Student: The target is the N-terminal domain-containing protein Ecm29 of the proteasome, from Mesangiospermae, possibly just one domain of it: MADSSSSSAASTAVASSDSEREELLDRMLTRLALCDDSKLQPLLSKLLPLTISSLSSQSPAVRNKVLEILSHVNKRVKHQLEIGLPLLELWKLYSEANAAPMVRNFCIVYIEMAFERVHGKEKEDLVPLLVVNISKLPHQHQEIILRIATKA

The starting design is a 68-residue minibinder: SSSRRREALRQFAVKYLDRMFANGNFDRSTFKRKLAEYKRRLAEIDSDDDDDDDSLEEILRKFIDDSQ

The two are predicted to dock like this:
Amino acid sequence: MADSSSSSAASTAVASSDSEREELLDRMLTRLALCDDSKLQPLLSKLLPLTISSLSSQSPAVRNKVLEILSHVNKRVKHQLEIGLPLLELWKLYSEANAAPMVRNFCIVYIEMAFERVHGKEKEDLVPLLVVNISKLPHQHQEIILRIATKA
Amino acid sequence: SSSRRREALRQFAVKYLDRMFANGNFDRSTFKRKLAEYKRRLAEIDSDDDDDDDSLEEILRKFIDDSQ
Repeated sequence: MADSSSSSAASTAVASSDSEREELLDRMLTRLALCDDSKLQPLLSKLLPLTISSLSSQSPAVRNKVLEILSHVNKRVKHQLEIGLPLLELWKLYSEANAAPMVRNFCIVYIEMAFERVHGKEKEDLVPLLVVNISKLPHQHQEIILRIATKA
Repeated sequence: SSSRRREALRQFAVKYLDRMFANGNFDRSTFKRKLAEYKRRLAEIDSDDDDDDDSLEEILRKFIDDSQ
């Protein structure tokens, strides 16, 4: 049970957490590789936010593993627009008060990808959610959100 | 420059959206018309520029590289 707290946990937990995170991501990549396309959407609804949230780690090994998983996901869904992505879960992760900038950057990119797979009528209902606080967001994210809005 | 024009257009669109939601009167047809105008003006700026679209992989790598 490595999840128990210790008084020196900040530095030690980060190192231990990075190794454990890399192993978790390896298992997630294996699950994705073995998953049929017909079962991919419910798996991605769970795994994509977890994969992106791992970017809170500054470990190059963890971040490279995240990119490996995302490359696999991108290739699997590129030509299958019927496979939805978890837009609201990604927006929740994006909106967390303490979200790391790297996590927010990856979230907003995948939110755009997810939006393209939303049914047209539901797109209209989602746009106000994305734009209501747009002036509070980084300029790069404002550009992405405006691009999303023009697609509704 | 194209970069400065793009920035000015974004700022204008963001201020407009803020006013729309601050007034509490979200009008979907006006919203769509203004977004179409934004899209058209952005395309005019980009036609004066030879920027290529980055692939998704390039965008993600830039995020990683910029965080060093």

How does it sit?

Tutor: Three binder helices lie against a largely helical surface. The first covers target residues from P128 to L146, the second spans E124 to T150, and the third rests near L67, F106 and Y110. All the structures and outcomes we discuss are computed, judged at the modelled interface rather than measured.

Student: With that design as the template, what does V14F do in round one?

Tutor: It is predicted to weaken binding greatly. In the binder's first helix, V14 nestles against target I134, S135 and Q142. With phenylalanine, no reliable placement emerges, suggesting that the ring is too bulky for this spot. The template stays.

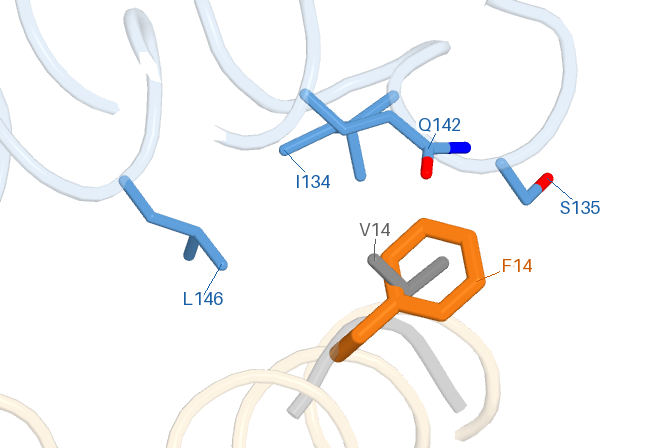
V14F beside target I134, S135, Q142 and L146, with the old side chain gray, the new one orange and target residues blue. These views use one predicted model apiece and draw its polar contacts as dashes; the text goes by what most predictions agree on, which may be fewer bonds.

Student: What about F21H with L60V?

Tutor: The pair is expected to reduce affinity. Binder F21, in the first helix, covers target P128, V131 and V132, while L60, in the third, meets target F106 and Y110. The variant's position is uncertain. A more polar ring or a shorter side chain could weaken these greasy contacts, but we cannot separate the two. Neither is kept.

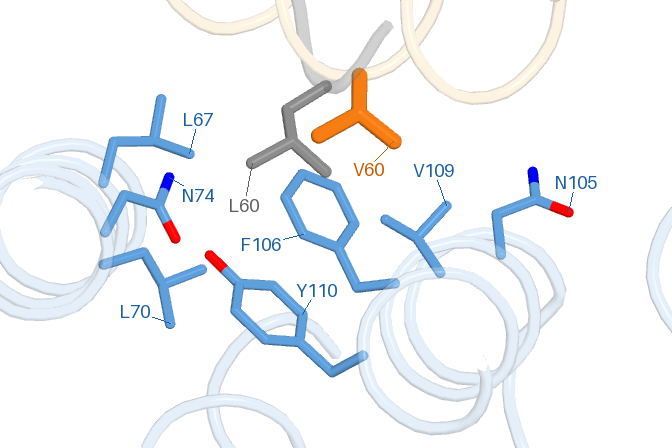
L60V near target F106, V109 and Y110.

Student: And R28M, in the second helix?

Tutor: That is a far better predicted binder, and it becomes the template. Arginine hydrogen-bonds to the backbone of target E124 and forms a salt bridge with D125. Methionine simply leans against E124, while binder K32 gains packing there and F31 reaches target A149. Perhaps the helix seats better, since exposed salt bridges often contribute little, though the contacts only partly explain so large a gain.

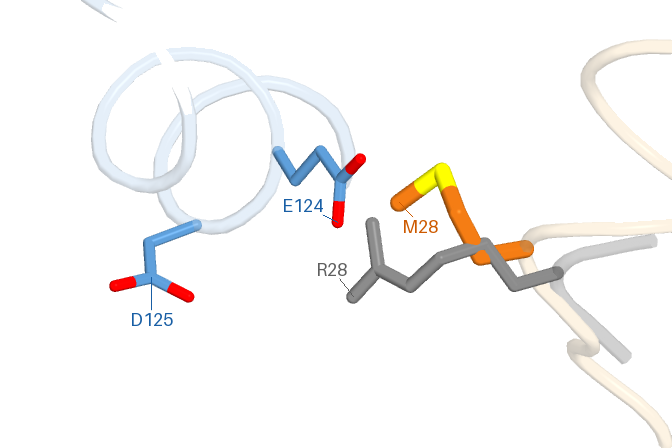
R28M beside target E124 and D125.

Student: How do F21Y, K39Q and L56Y fare together?

Tutor: They are far inferior by the score and are dropped. Binder Y21 retains only target V132 from the phenylalanine's patch, and Q39 touches target T150 as lysine does. In the third helix, Y56 leaves target N74 for V109, M113 and a hydrogen bond to E116. Binder R10 also loses target L146. The new contacts may not offset the lost packing, but no single substitution can be blamed.

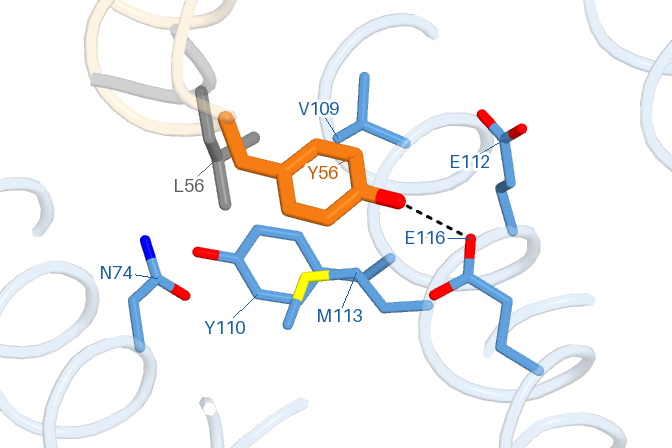
L56Y among target N74, V109, M113 and E116.

Student: What happens with M28Q, F31Y and L35I, all in the second helix?

Tutor: They are predicted to impair binding severely, so the template holds. Binder Q28 only grazes target E124, and Y31 loosens the phenylalanine's hold on target V127 and A149. I35 preserves leucine's contacts with target A149 and T150. Added polarity at binder positions 28 and 31 plausibly suits this face poorly, although neither is tested alone.

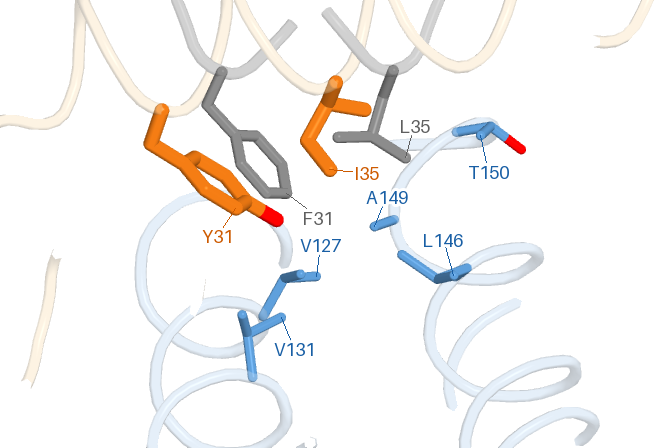
L35I and F31Y near target V127, V131, A149 and T150.

Student: What of R10L, D18S and L35V?

Tutor: This round gives a poorer predicted binder, which is set aside. In the first helix, leucine stays against target H139 and E143 but cannot make R10's hydrogen bonds to H139 and Q142. Binder S18 loses aspartate's bond to target S135, while V35 still meets target A149 and T150. Binder A13 and L17 lose packing too, so the first helix may be less well anchored.

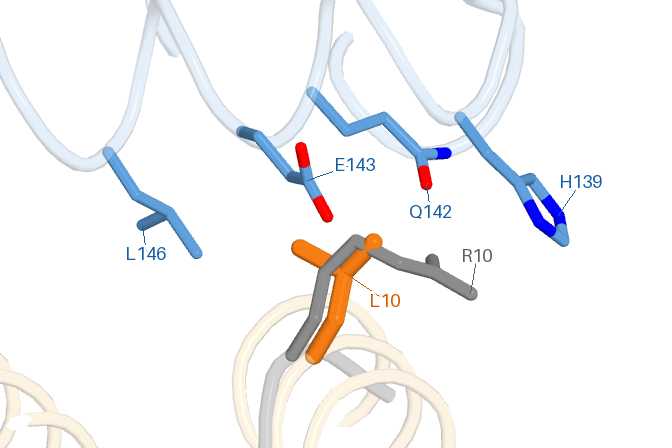
R10L beside target H139, Q142, E143 and L146.

Student: And R61M with K62R, in the third helix?

Tutor: They are expected to reduce affinity and are not retained. Binder R61 just brushes target N64 and L67, M61 has no lasting partner, and position 62 stays clear of the target either way. Some packing even appears elsewhere, so the contacts do not explain the decline.

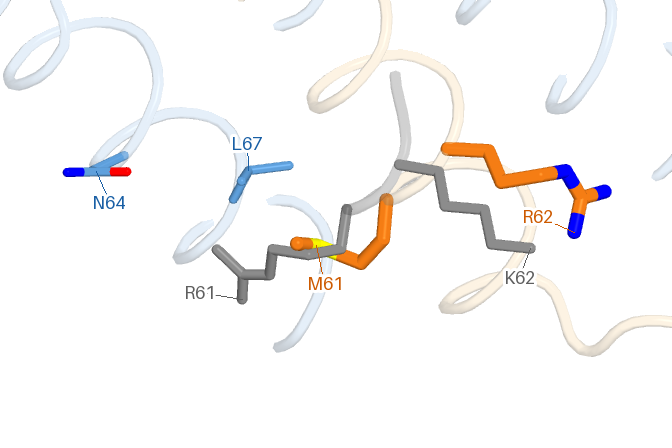
R61M and K62R near target N64 and L67.

Student: How about R10Q with F21Y?

Tutor: The combination is inferior by the score, leaving the template unchanged. Binder Q10 still hydrogen-bonds to target Q142 and bonds to the backbone of H139, but loses L146. Y21 keeps the phenylalanine's patch and adds a bond to the backbone of target P128. Arginine's reach or its charge near target E143 may matter, or the tyrosine hydroxyl may be costly to bury.

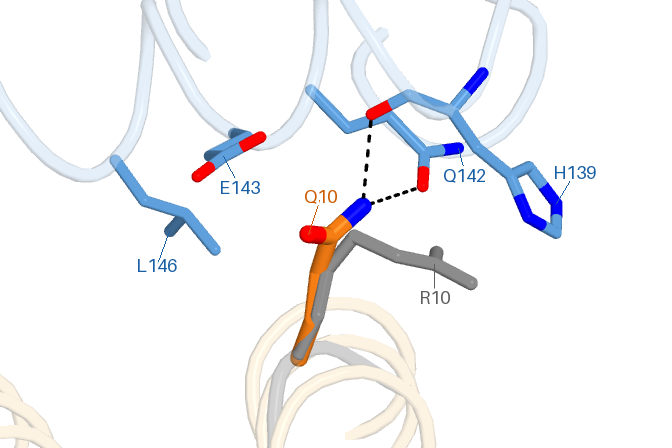
R10Q beside target H139, Q142, E143 and L146.

Student: What do D18S, K32M and L60M do?

Tutor: They are predicted to weaken binding, and none carries forward. Binder S18 again gives up the bond to target S135. In the second helix, M32 touches target E124 but cannot form lysine's salt bridge. M60 keeps target F106 and trades Y110 for L70. Losing the polar links is a plausible cause, though unproven.

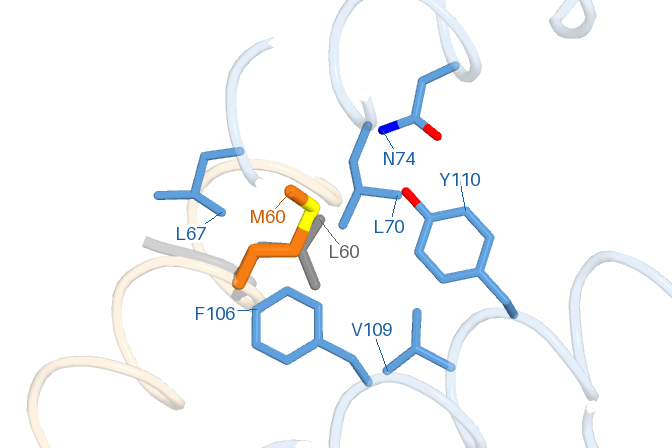
L60M among target L70, F106 and Y110.

Student: And L35M with F63Q?

Tutor: Together they are predicted to improve binding, giving a new template. Binder M35 keeps leucine's partners, target A149 and T150. In the third helix, F63 lies against target N105, F106 and V109, whereas glutamine only skims L67 and F106. The binder repositions: its L56 moves from target N74 to N105 and I144, and its E57 reaches target V109. Removing the ring may permit a better seating, but methionine could contribute too.

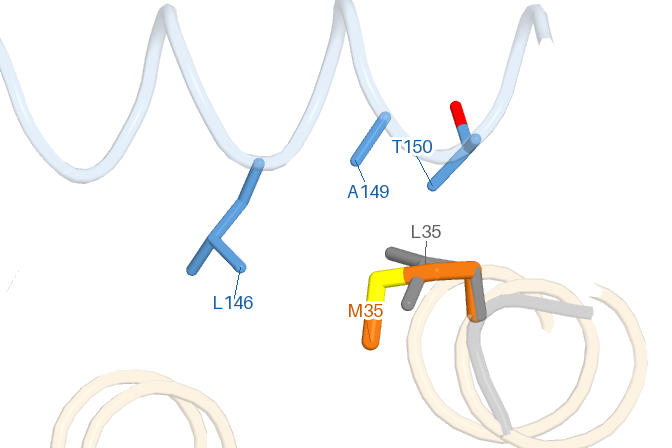
L35M beside target L146, A149 and T150.

Student: What about D18L with M35W?

Tutor: That is a far poorer predicted binder, so we keep the template. Leucine cannot reproduce D18's hydrogen bond to target S135, and tryptophan is much bulkier than the methionine against target A149 and T150. Crowding is plausible, but without a dependable model of the complex, the cause stays uncertain.

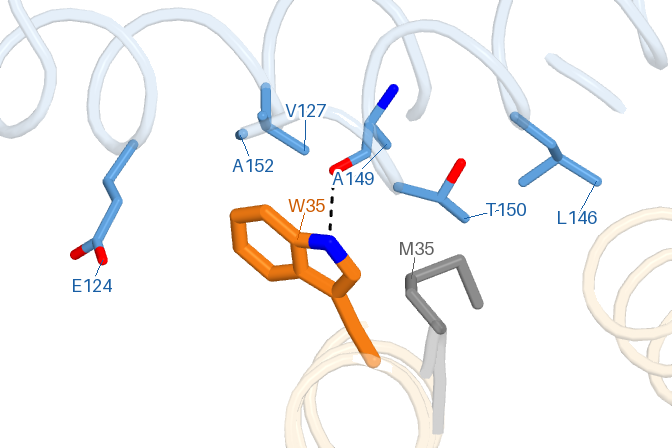
M35W near target V127, L146, A149 and T150.

Student: How do E57S, R61M and D65N fare, all in the third helix?

Tutor: They are expected to enhance affinity, and all enter the template. Binder E57 forms a salt bridge with target R147 but sits near the like-charged E112. Serine hydrogen-bonds to both, presumably relieving repulsion. Binder M61 now lies against target Y110 and M113, where arginine has no stable contact. It finds no such partners in round seven, so the new seating may matter. Binder position 65 stays out of contact, and the credit cannot be divided.

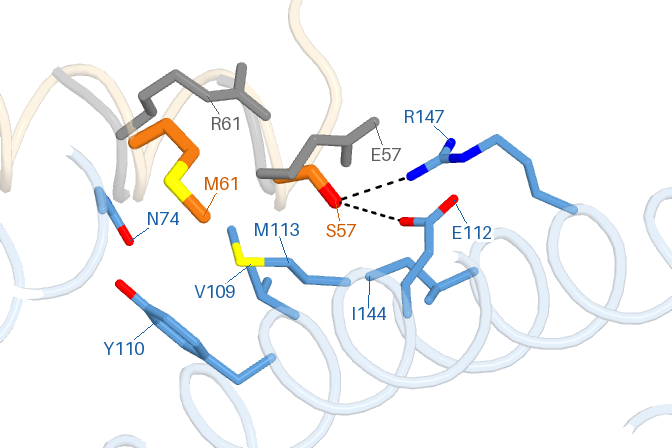
E57S and R61M among target Y110, E112, M113 and R147.

Student: And D50T?

Tutor: Predicted binding is essentially unchanged, and the template stands. Neither side chain at this binder loop position engages the target consistently. Binder M61 loses target M113, with no evident cost.

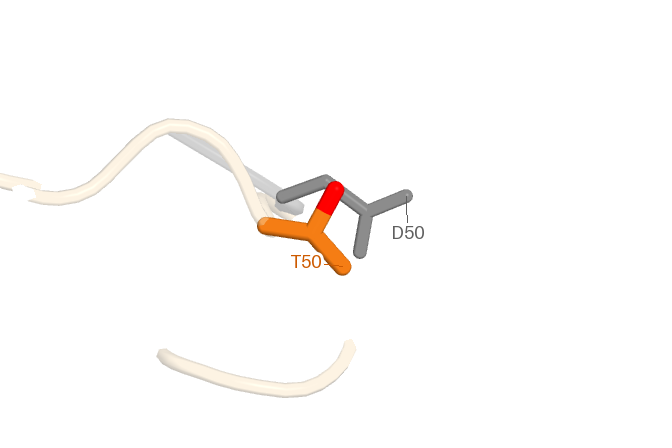
D50T, with no target residue close enough to be drawn.

Student: What does D18V do alone?

Tutor: It is about level by the score and is not adopted. Valine only brushes target S135, losing aspartate's hydrogen bond, and some third-helix contacts fade. That bond therefore looks dispensable here, which cautions against blaming its loss for the earlier declines.

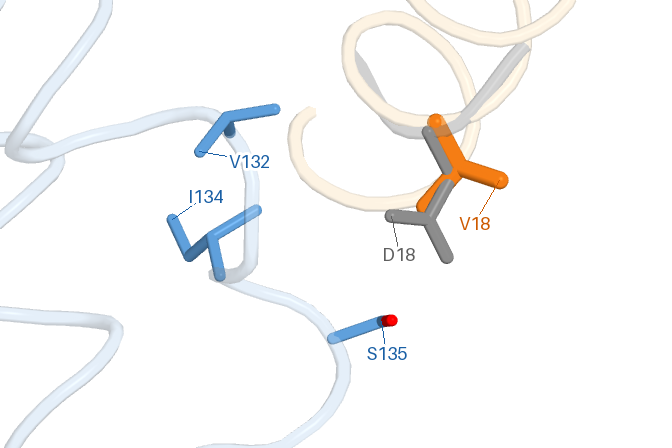
D18V beside target V132, I134 and S135.

Student: And D18V with E58A and I64V?

Tutor: Expected affinity stays much the same, as does the template. Binder V18 again loses the bond to target S135, and position 58, in the third helix, has no regular partner before or after. Further along, V64 keeps isoleucine's contacts with target L70, S71 and F106 but loses Y110, so a little trimming seems tolerated.

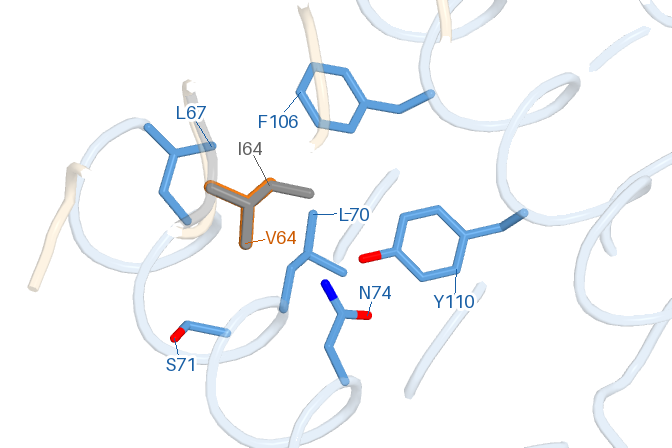
I64V among target L70, S71, F106 and Y110.

Student: What about D18V with F21V?

Tutor: This is a comparable predicted binder, and it does not replace the template. Binder V18 skims target I134 and S135, while V21 keeps V132 but loses P128 and V131. Ring size thus seems unnecessary here. Since histidine and tyrosine appear only in poorer combinations, nonpolar character may matter more.

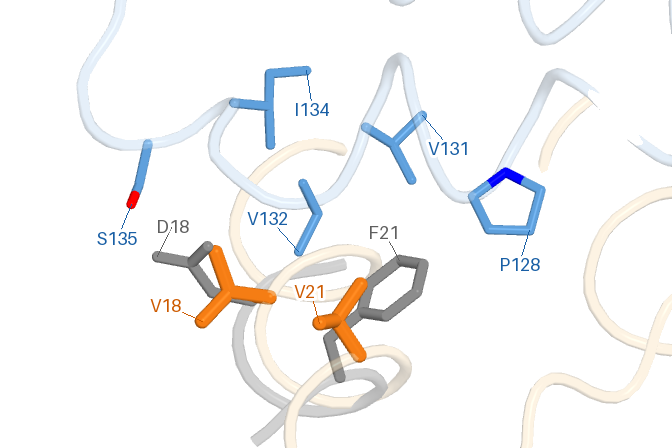
F21V and D18V near target P128, V131, V132 and S135.

Student: Which design is best overall?

Tutor: The round twelve template, carrying R28M, L35M, E57S, R61M, F63Q and D65N. It is a far better predicted binder than the start, with a confidently modelled interface. Its sequence is: SSSRRREALRQFAVKYLDRMFANGNFDMSTFKRKMAEYKRRLAEIDSDDDDDDDSLSEILMKQINDSQ

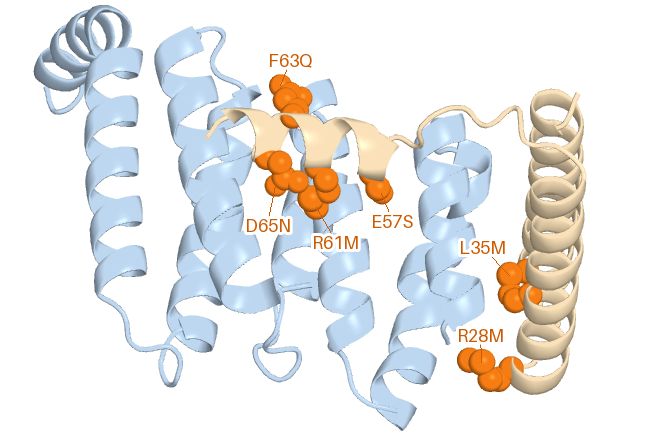
The whole final complex, with the target pale blue, the binder pale orange and side chains that differ from the start as orange spheres.

Student: So what does this target want from a binder?

Tutor: The predictions favor moderately sized nonpolar side chains, flanked by a few polar links. The clearest single-substitution evidence supports valine over phenylalanine at binder position 14, against target I134, and methionine over arginine at 28, against target E124.

Evidence from combinations favors binder R10 bonding to target H139 and Q142, a nonpolar residue at 21, F31 against target V127 and A149, K32 paired with target E124, and M35 over target A149 and T150. In the third helix, it favors L60 and isoleucine or valine at 64 against target F106, M61 against target Y110, a small neutral hydrogen-bonder at 57 between target E112 and R147, and glutamine at 63. Binder positions 18, 50 and 58 tolerate the substitutions tried on the best design.

The predictions argue against a bulky ring at binder position 14 and, more tentatively, against tryptophan at 35, polar replacements at 21, 28 and 31, and a negative charge facing target E112.